Scientist: The target is the flagellar secretion chaperone FliS from Gammaproteobacteria.

Target sequence: MYTKTGNSAYTAVSLDSQITGATPHQLIVLLYDGAINAMKRAEIYFQSGNIARRGEMISRAINIIDNGLRAGLDHEKGGKIAEELESLYDYISRTLLEANLNKSGEKLPHLIALMTGMAETWQAIAPQQKQVKHG

Starting binder: MAKKYSQEELEKLIEELKKAAKSDDDEFAAIFLIALAIPFLYAVNQDLVKDEKGKKIIKEQAENYKEKNPGVSSSVFDLFDKWIDSL

A model of the two together, with the target as the first chain:
């Protein structure tokens, strides 16, 4: 099957346009999806030995985590809980960097599981977008 | 009236999971459960989710992880469930 798997190709093309129209919550979910996609692609490139594309995908994931998710934290309202979430993002981005530098994908499945669990939590707690069916 | 959680609730979870984790698999599961707890507490404190809906979600995610990771001691997951129930 060569059709796109889920919305990954659609998401990659439309991410910037979705960002301009997204609610803060929708933005968080889009950032998680982007980072997870990059991490999964990095995992494939670890297995295939494609060092250049591996580095590209790892850098993309780190950028999204550090400059999107981590930078978007509200430390004033979130207080010390926001600091713990920042520390978790820092752990993930540092561990991604170390995986690329050490040429070891051993921890990627665990990092993907962490990000996926958090993303599913955020997606499931999104305000229900009211899907009013008008006929 | 929005529910507010402090750092003390999270620190209690971290402390108890550290005591319960004996193996490498236990330690990674503990990290995973903390990774579920932190965004949940943050989201509830920001009024992004109702407390009871959030609790149900992280319980479900923990159960899914438990099913996929049979090498993890069930006391780690029981402790997480008890922590959620104590909130």
């Amino acid at each position: 099957m060569y059709t796109k798997t889920g919305n990954s190709a659609y998401t990659a093309v439309s991410l910037d346009s979705q960002i301009t129209g997204a609610t803060p919550h929708q933005l968080i979910v889009l950032l998680y999806d982007g980072a997870i996609n990059a991490m999964k692609r990095a995992e494939i490139y670890f297995q295939s030995g494609n060092i250049a594309r591996r580095g590209e995908m790892i850098s993309r994931a780190i950028n999204i985590i550090d400059n999107g998710l981590r930078a978007g934290l509200d430390h004033e309202k979130g207080g010390k809980i926001a600091e713990e979430l920042e520390s978790l993002y820092d752990y993930i981005s540092r561990t991604l960097l170390e995986a690329n530098l050490n040429k070891s994908g051993e921890k990627l499945p665990h990092l993907i599981a962490l990000m996926t669990g958090m993303a599913e939590t955020w997606q499931a707690i999104a305000p229900q977008q009211k899907q009013v069916k008008h006929g | 009236m929005a529910k507010k959680y402090s750092q003390e609730e999270l620190e209690k979870l971290i402390e108890e999971l550290k005591k319960a984790a004996k193996s490498d698999d236990d330690e990674f599961a503990a990290i995973f459960l903390i990774a579920l707890a932190i965004p949940f507490l943050y989201a509830v404190n920001q009024d992004l989710v109702k407390d009871e809906k959030g609790k149900k979600i992280i319980k479900e995610q923990a159960e899914n992880y438990k099913e996929k990771n049979p090498g993890v001691s069930s006391s780690v997951f029981d402790l997480f469930d008890k922590w959620i129930d104590s909130l």

Colleague: All structures and binding effects here are computed predictions, not measurements.

Scientist: The first step makes Q46L in the binder's helix 2 and N64K in helix 3. The starting design has no reliable pose from which to read contacts. What happens?

Colleague: Predicted affinity rises sharply, and this becomes the incumbent. L46 rests against target D74 and K77, while K64 finds no lasting partner. Leucine may anchor the helix on the carbon portions of those loop side chains, but neither mutation is tested alone.

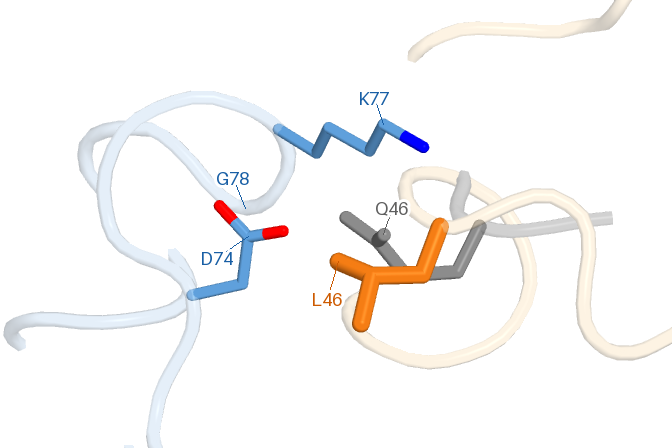
Q46L beside target D74, K77 and G78, with the old side chain gray, the new orange and target residues blue. These views use one predicted model apiece and draw its polar contacts as dashes; some don't hold up in repeat predictions, and the text doesn't count them.

Scientist: What about Q7N with N45G? Binder Q7, in helix 1, touches target K80 and hydrogen-bonds to E84; N45, in helix 2, bonds to target G78's backbone.

Colleague: The pair ranks worse. N7 meets target K80 and I81 without the E84 bond, G45 disengages, and binder I57 loses target I125. Lost hydrogen bonds or glycine's loosening of the helix could be responsible.

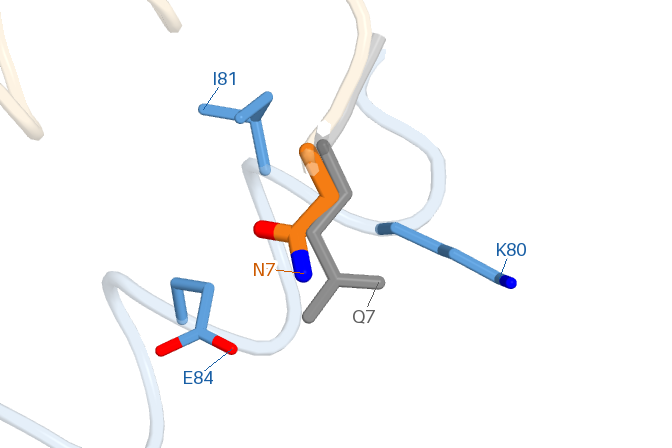
Q7N with target K80, I81 and E84.

Scientist: Binder F28, in helix 2, lies against target H110 and L114. How does F28E fare?

Colleague: It underperforms badly in silico. E28 only grazes H110, and binder A35 loses target M118. A carboxylate is probably a poor replacement for a ring covering nonpolar surface.

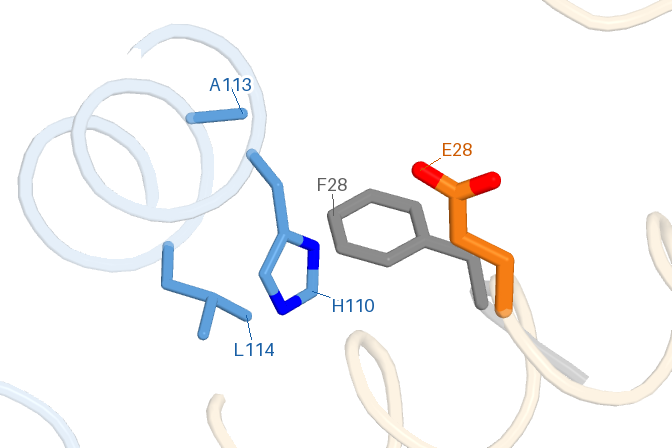
F28E with target H110, A113 and L114.

Scientist: And N45D, changing the binder amide that bonds to target G78's backbone?

Colleague: Predicted affinity falls steeply, and no dependable pose remains. Aspartate's side chain cannot donate a hydrogen bond, and its negative charge may be unwelcome beside a loop carrying target D74.

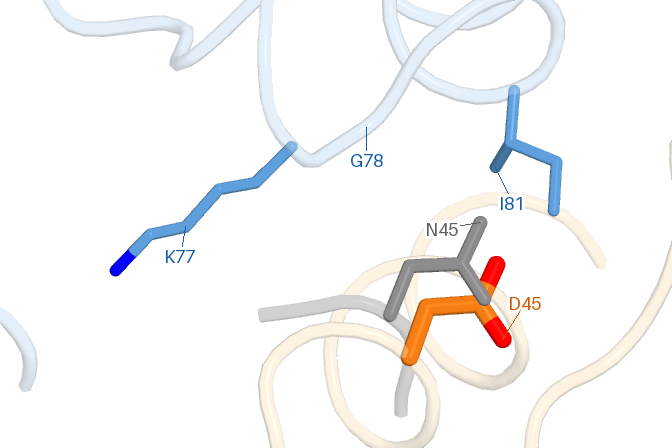
N45D with target K77, G78 and I81.

Scientist: L41A changes a binder helix 2 residue that sits against target I81. What follows?

Colleague: It ranks far worse. A41 still touches I81, so the contacts alone don't explain the drop. Perhaps leucine buries more of that hydrophobic side chain or supports the binder's own fold.

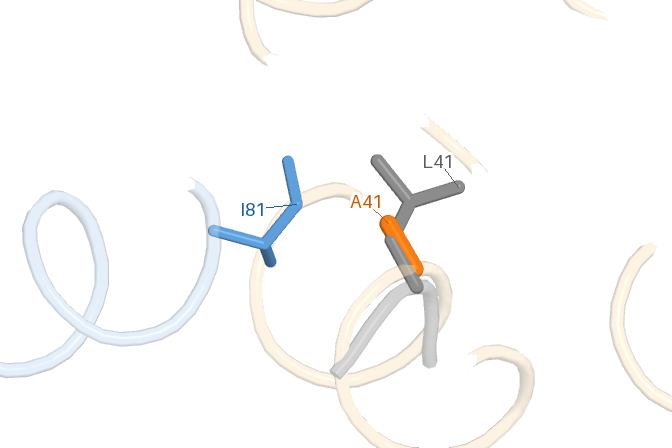
L41A with target I81.

Scientist: Suppose F28E comes with S74D in helix 4. Binder F28 contacts target H110 and L114, while S74 has no regular partner.

Colleague: That is expected to hurt. Neither new residue holds on to the target, and binder L10 and A35 lose target I81 and M118, respectively. Removing the ring is again the likely cost; the contacts don't show why the penalty is milder with S74D.

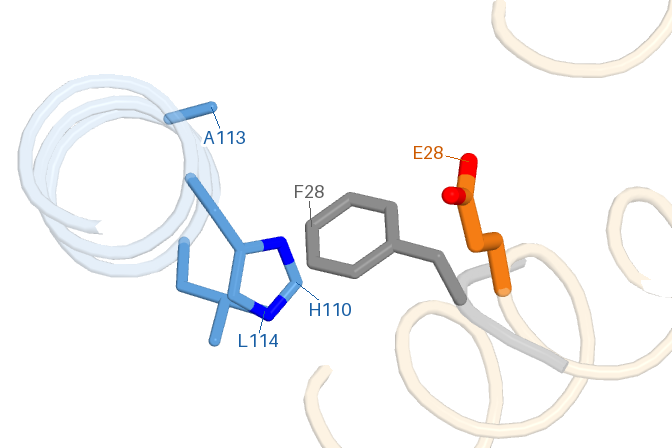
F28E with target H110, A113 and L114.

Scientist: The incumbent still carries just Q46L and N64K. What does I31L do in helix 2, where binder I31 touches target L114?

Colleague: It ranks better and is kept. L31 reaches target Y91 as well as L114. Elsewhere, binder K64 gains a salt bridge to target E120, while binder L10 leaves target I81. Leucine branches farther from the backbone, which may suit both the helix and this hydrophobic patch.

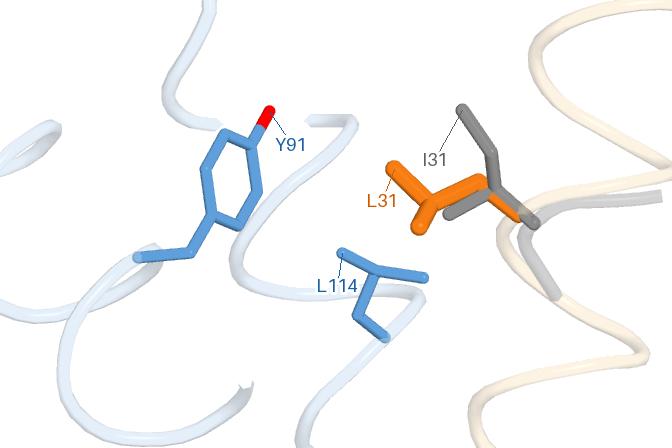
I31L with target Y91 and L114.

Scientist: Farther along that helix, binder I38 packs against target E84 and L85. How about I38S?

Colleague: Predicted affinity falls a long way. S38 retains only L85. Binder L10 regains target I81, but binder P39, N45 and L46 lose their respective links to target M118, G78 and D74. A bulky nonpolar group here seems to seat the whole helix.

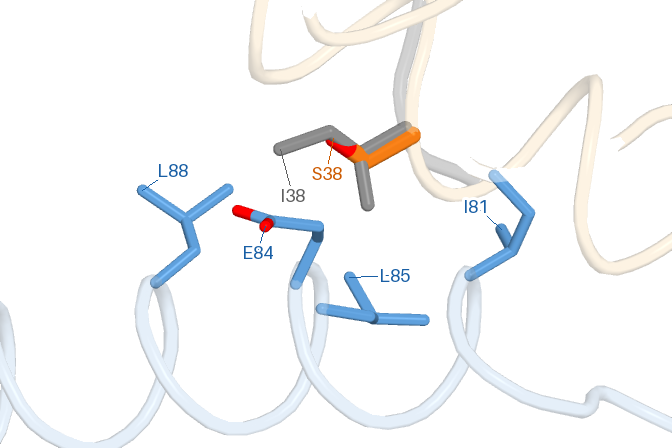
I38S with target I81, E84, L85 and L88.

Scientist: In helix 3, binder I57 lies across target T121, A124 and I125. What comes of I57Q?

Colleague: The incumbent outperforms it in silico. Q57 keeps just A124, and binder N45's bond to target G78 disappears. A polar amide probably covers this largely nonpolar stretch less well.

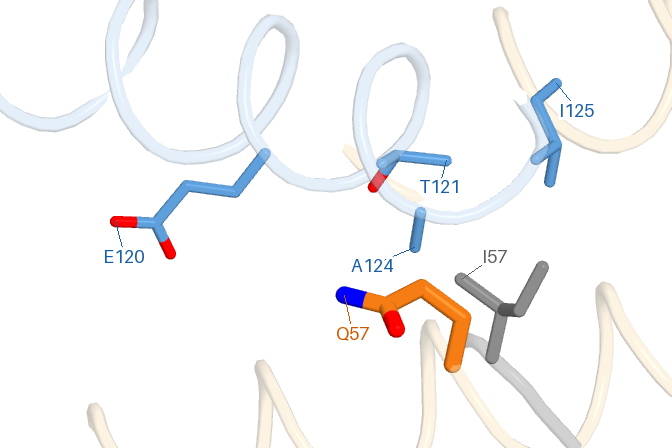
I57Q with target T121, A124 and I125.

Scientist: And Q7S? In this incumbent, binder Q7 simply leans on target K80.

Colleague: The ranking holds steady, so Q7 stays. S7 merely brushes target K80 and I81, suggesting that this packing matters little. Unlike in the Q7N step, there is no bond to target E84 to lose.

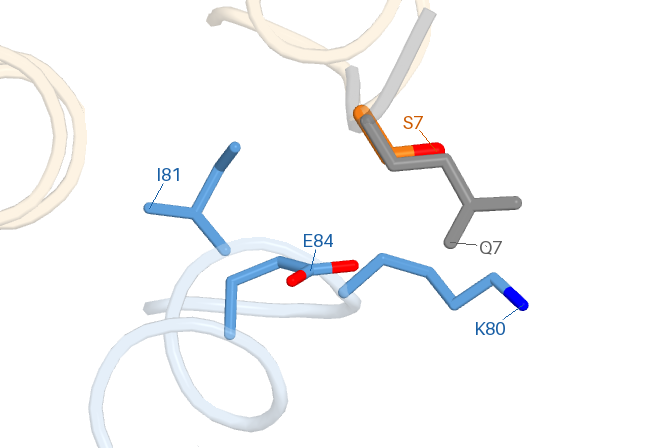
Q7S with target K80, I81 and E84.

Scientist: Binder L46 contacts target D74 and K77. Does L46I change anything?

Colleague: Predicted affinity is about level, and leucine remains. I46 has the same partners, while binder N45 adds packing against target G78. This loop apparently accepts either branching pattern.

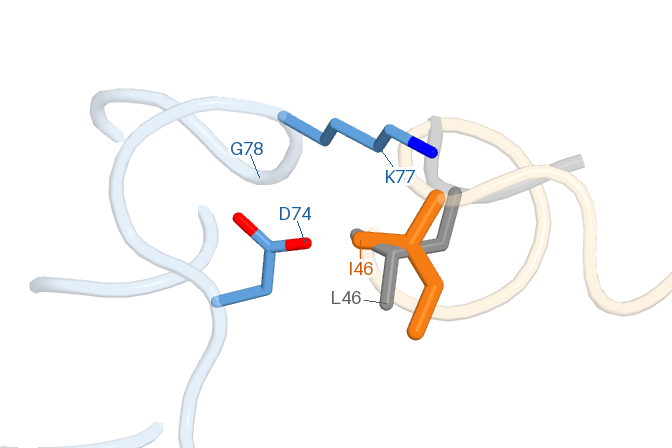
L46I with target D74, K77 and G78.

Scientist: Next is P39I in helix 2, where the binder's proline meets target M118 and W122.

Colleague: That is expected to help, and it joins the incumbent. I39 keeps both partners and adds target T121. Binder F28 and L36 lose packing against target A113 and G117, respectively, and binder N45 loses its bond to target G78. Fuller hydrophobic coverage, along with the helical backbone hydrogen bond that proline cannot donate, plausibly outweighs those losses.

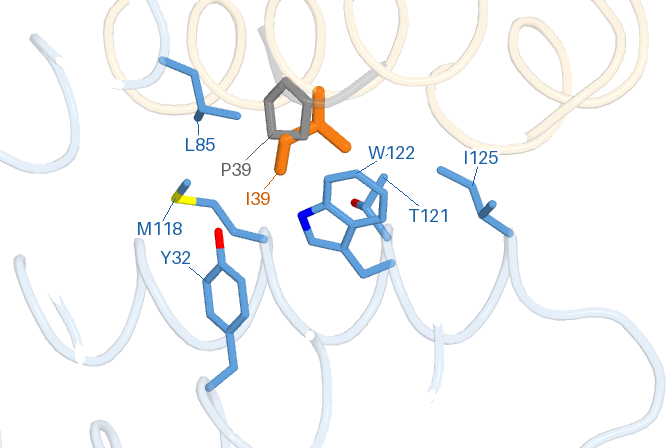
P39I with target residues including M118, T121 and W122.

Scientist: Binder Q61, in helix 3, skims target G117, E120 and T121. Where does Q61N rank?

Colleague: Roughly even with the incumbent, which stands. N61 hydrogen-bonds to T121, and binder F28 recovers target A113. The new bond may only repay the cost of displacing water.

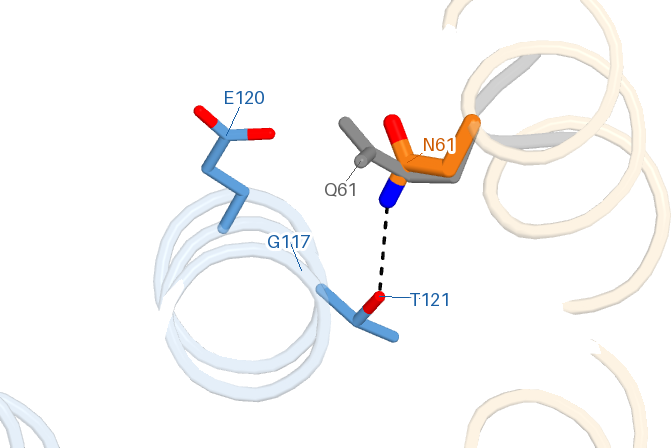
Q61N with target G117, E120 and T121.

Scientist: Binder N45 now only brushes target K77, G78 and I81. What about N45R?

Colleague: Predicted affinity hardly moves, and the mutation is left out. R45 bonds to the backbones of K77 and G78 and packs against G78 and I81. Pinning down a long, flexible side chain may offset those gains.

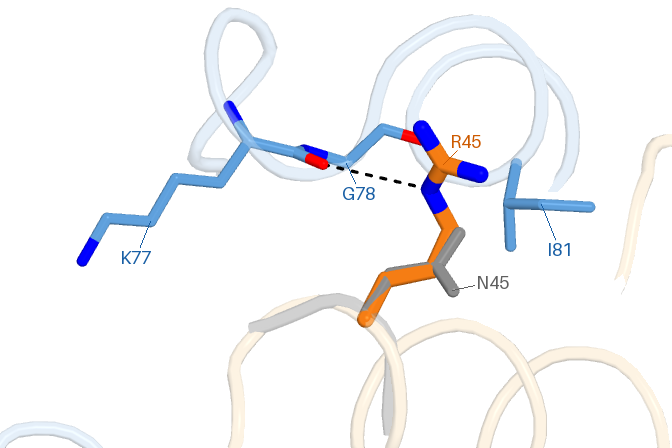
N45R with target K77, G78 and I81.

Scientist: How does K53W do? Binder K53, in helix 3, makes glancing contact with target A124 and I125.

Colleague: It ranks about the same and isn't adopted. W53 hydrogen-bonds to A124's backbone, and binder L48 picks up target P24. The ring may stay too exposed to contribute much.

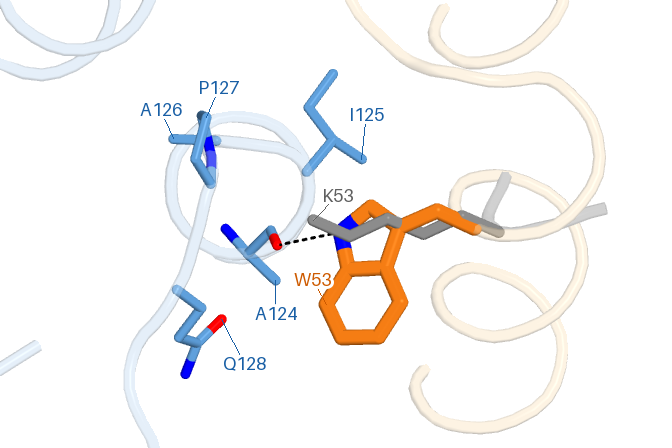
K53W with target A124 through Q128.

Scientist: Back in helix 2, binder L36 only grazes target G117 and T121. What does L36M bring?

Colleague: No appreciable change in silico, so leucine stays. M36 settles against target G117 and M118, but methionine's greater flexibility could cancel the benefit of closer packing.

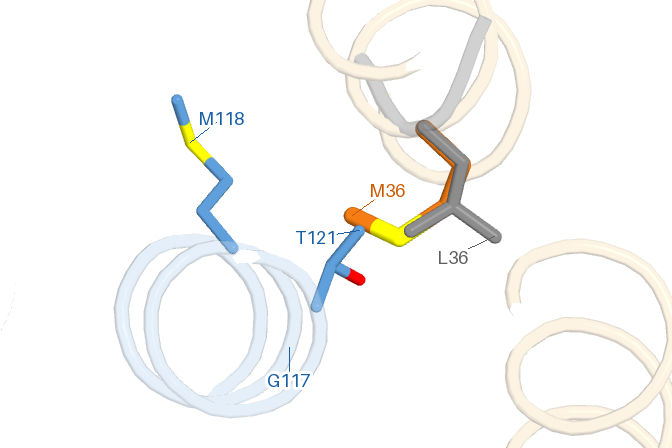
L36M with target G117, M118 and T121.

Scientist: And L36R, starting from that same light contact with target G117 and T121?

Colleague: It is expected to be neutral, leaving the incumbent in place. R36 packs against G117, bonds to its backbone and to T121, and forms a salt bridge with target E120. Binder Q61 gains bonds to E120's backbone and T121, while binder I57 loses T121. The polar gains are perhaps balanced by shedding water and by that lost packing.

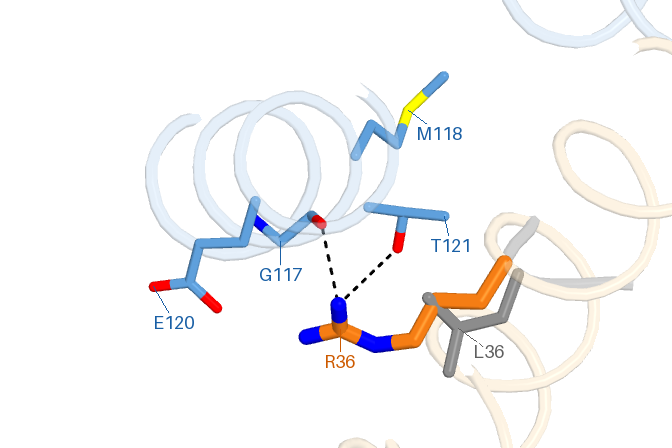
L36R with target G117, M118, E120 and T121.

Scientist: What about A2S with D47G? Both sit in binder loops with no persistent target contact.

Colleague: The ranking is essentially unchanged, and neither is retained. S2 and G47 don't engage the target either, which probably explains it.

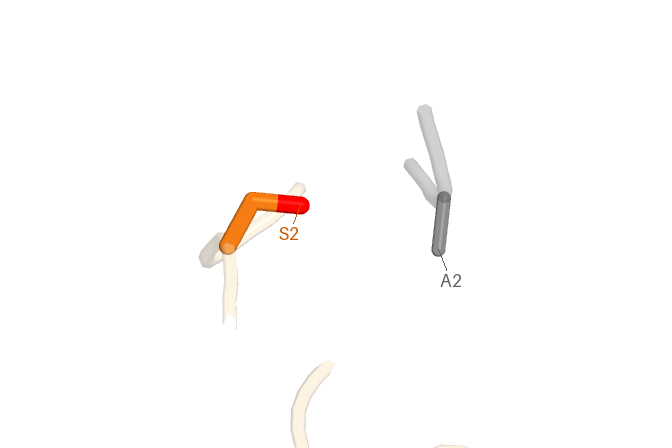
A2S, with the old binder laid onto the new pose and no target residue close enough to draw.

Scientist: Which design comes out best overall?

Colleague: The one carrying I31L, P39I, Q46L and N64K. It ranks far better than the start and has a confidently predicted interface.

Final binder: MAKKYSQEELEKLIEELKKAAKSDDDEFAALFLIALAIIFLYAVNLDLVKDEKGKKIIKEQAEKYKEKNPGVSSSVFDLFDKWIDSL

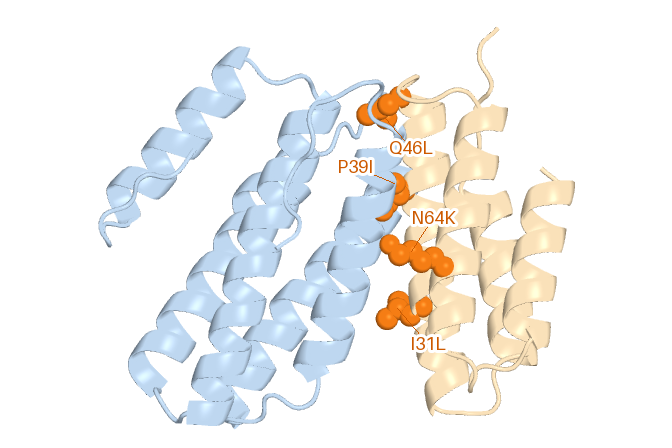
The final complex, with the target pale blue, the binder pale orange and side chains changed from the start as orange spheres.

Scientist: So what does this target want from a binder?

Colleague: The predictions favor a long hydrophobic face on binder helix 2. That means a ring at 28 by target H110, leucine at 31 against Y91 and L114, bulky aliphatic groups at 38 and 41 against L85 and I81, and isoleucine over proline at 39 against M118, T121 and W122. Either leucine or isoleucine suits 46, beside target D74 and K77. Binder Y42 also spans target L73, G78, A82, L85 and W122 and bonds to D74's backbone, though no mutation tests it.

On helix 3, they favor nonpolar I57 over the target's T121, A124 and I125. Binder K64 pairs with target E120, and helix 1's Q7 bonds to target E84, but the separate value of each interaction is uncertain.

They argue against acidic residues at binder 28 or 45, small ones at 38 or 41, and a polar one at 57. Extra contacts from 36, 45, 53 or 61 leave predicted affinity about the same, so preserving the hydrophobic face comes first.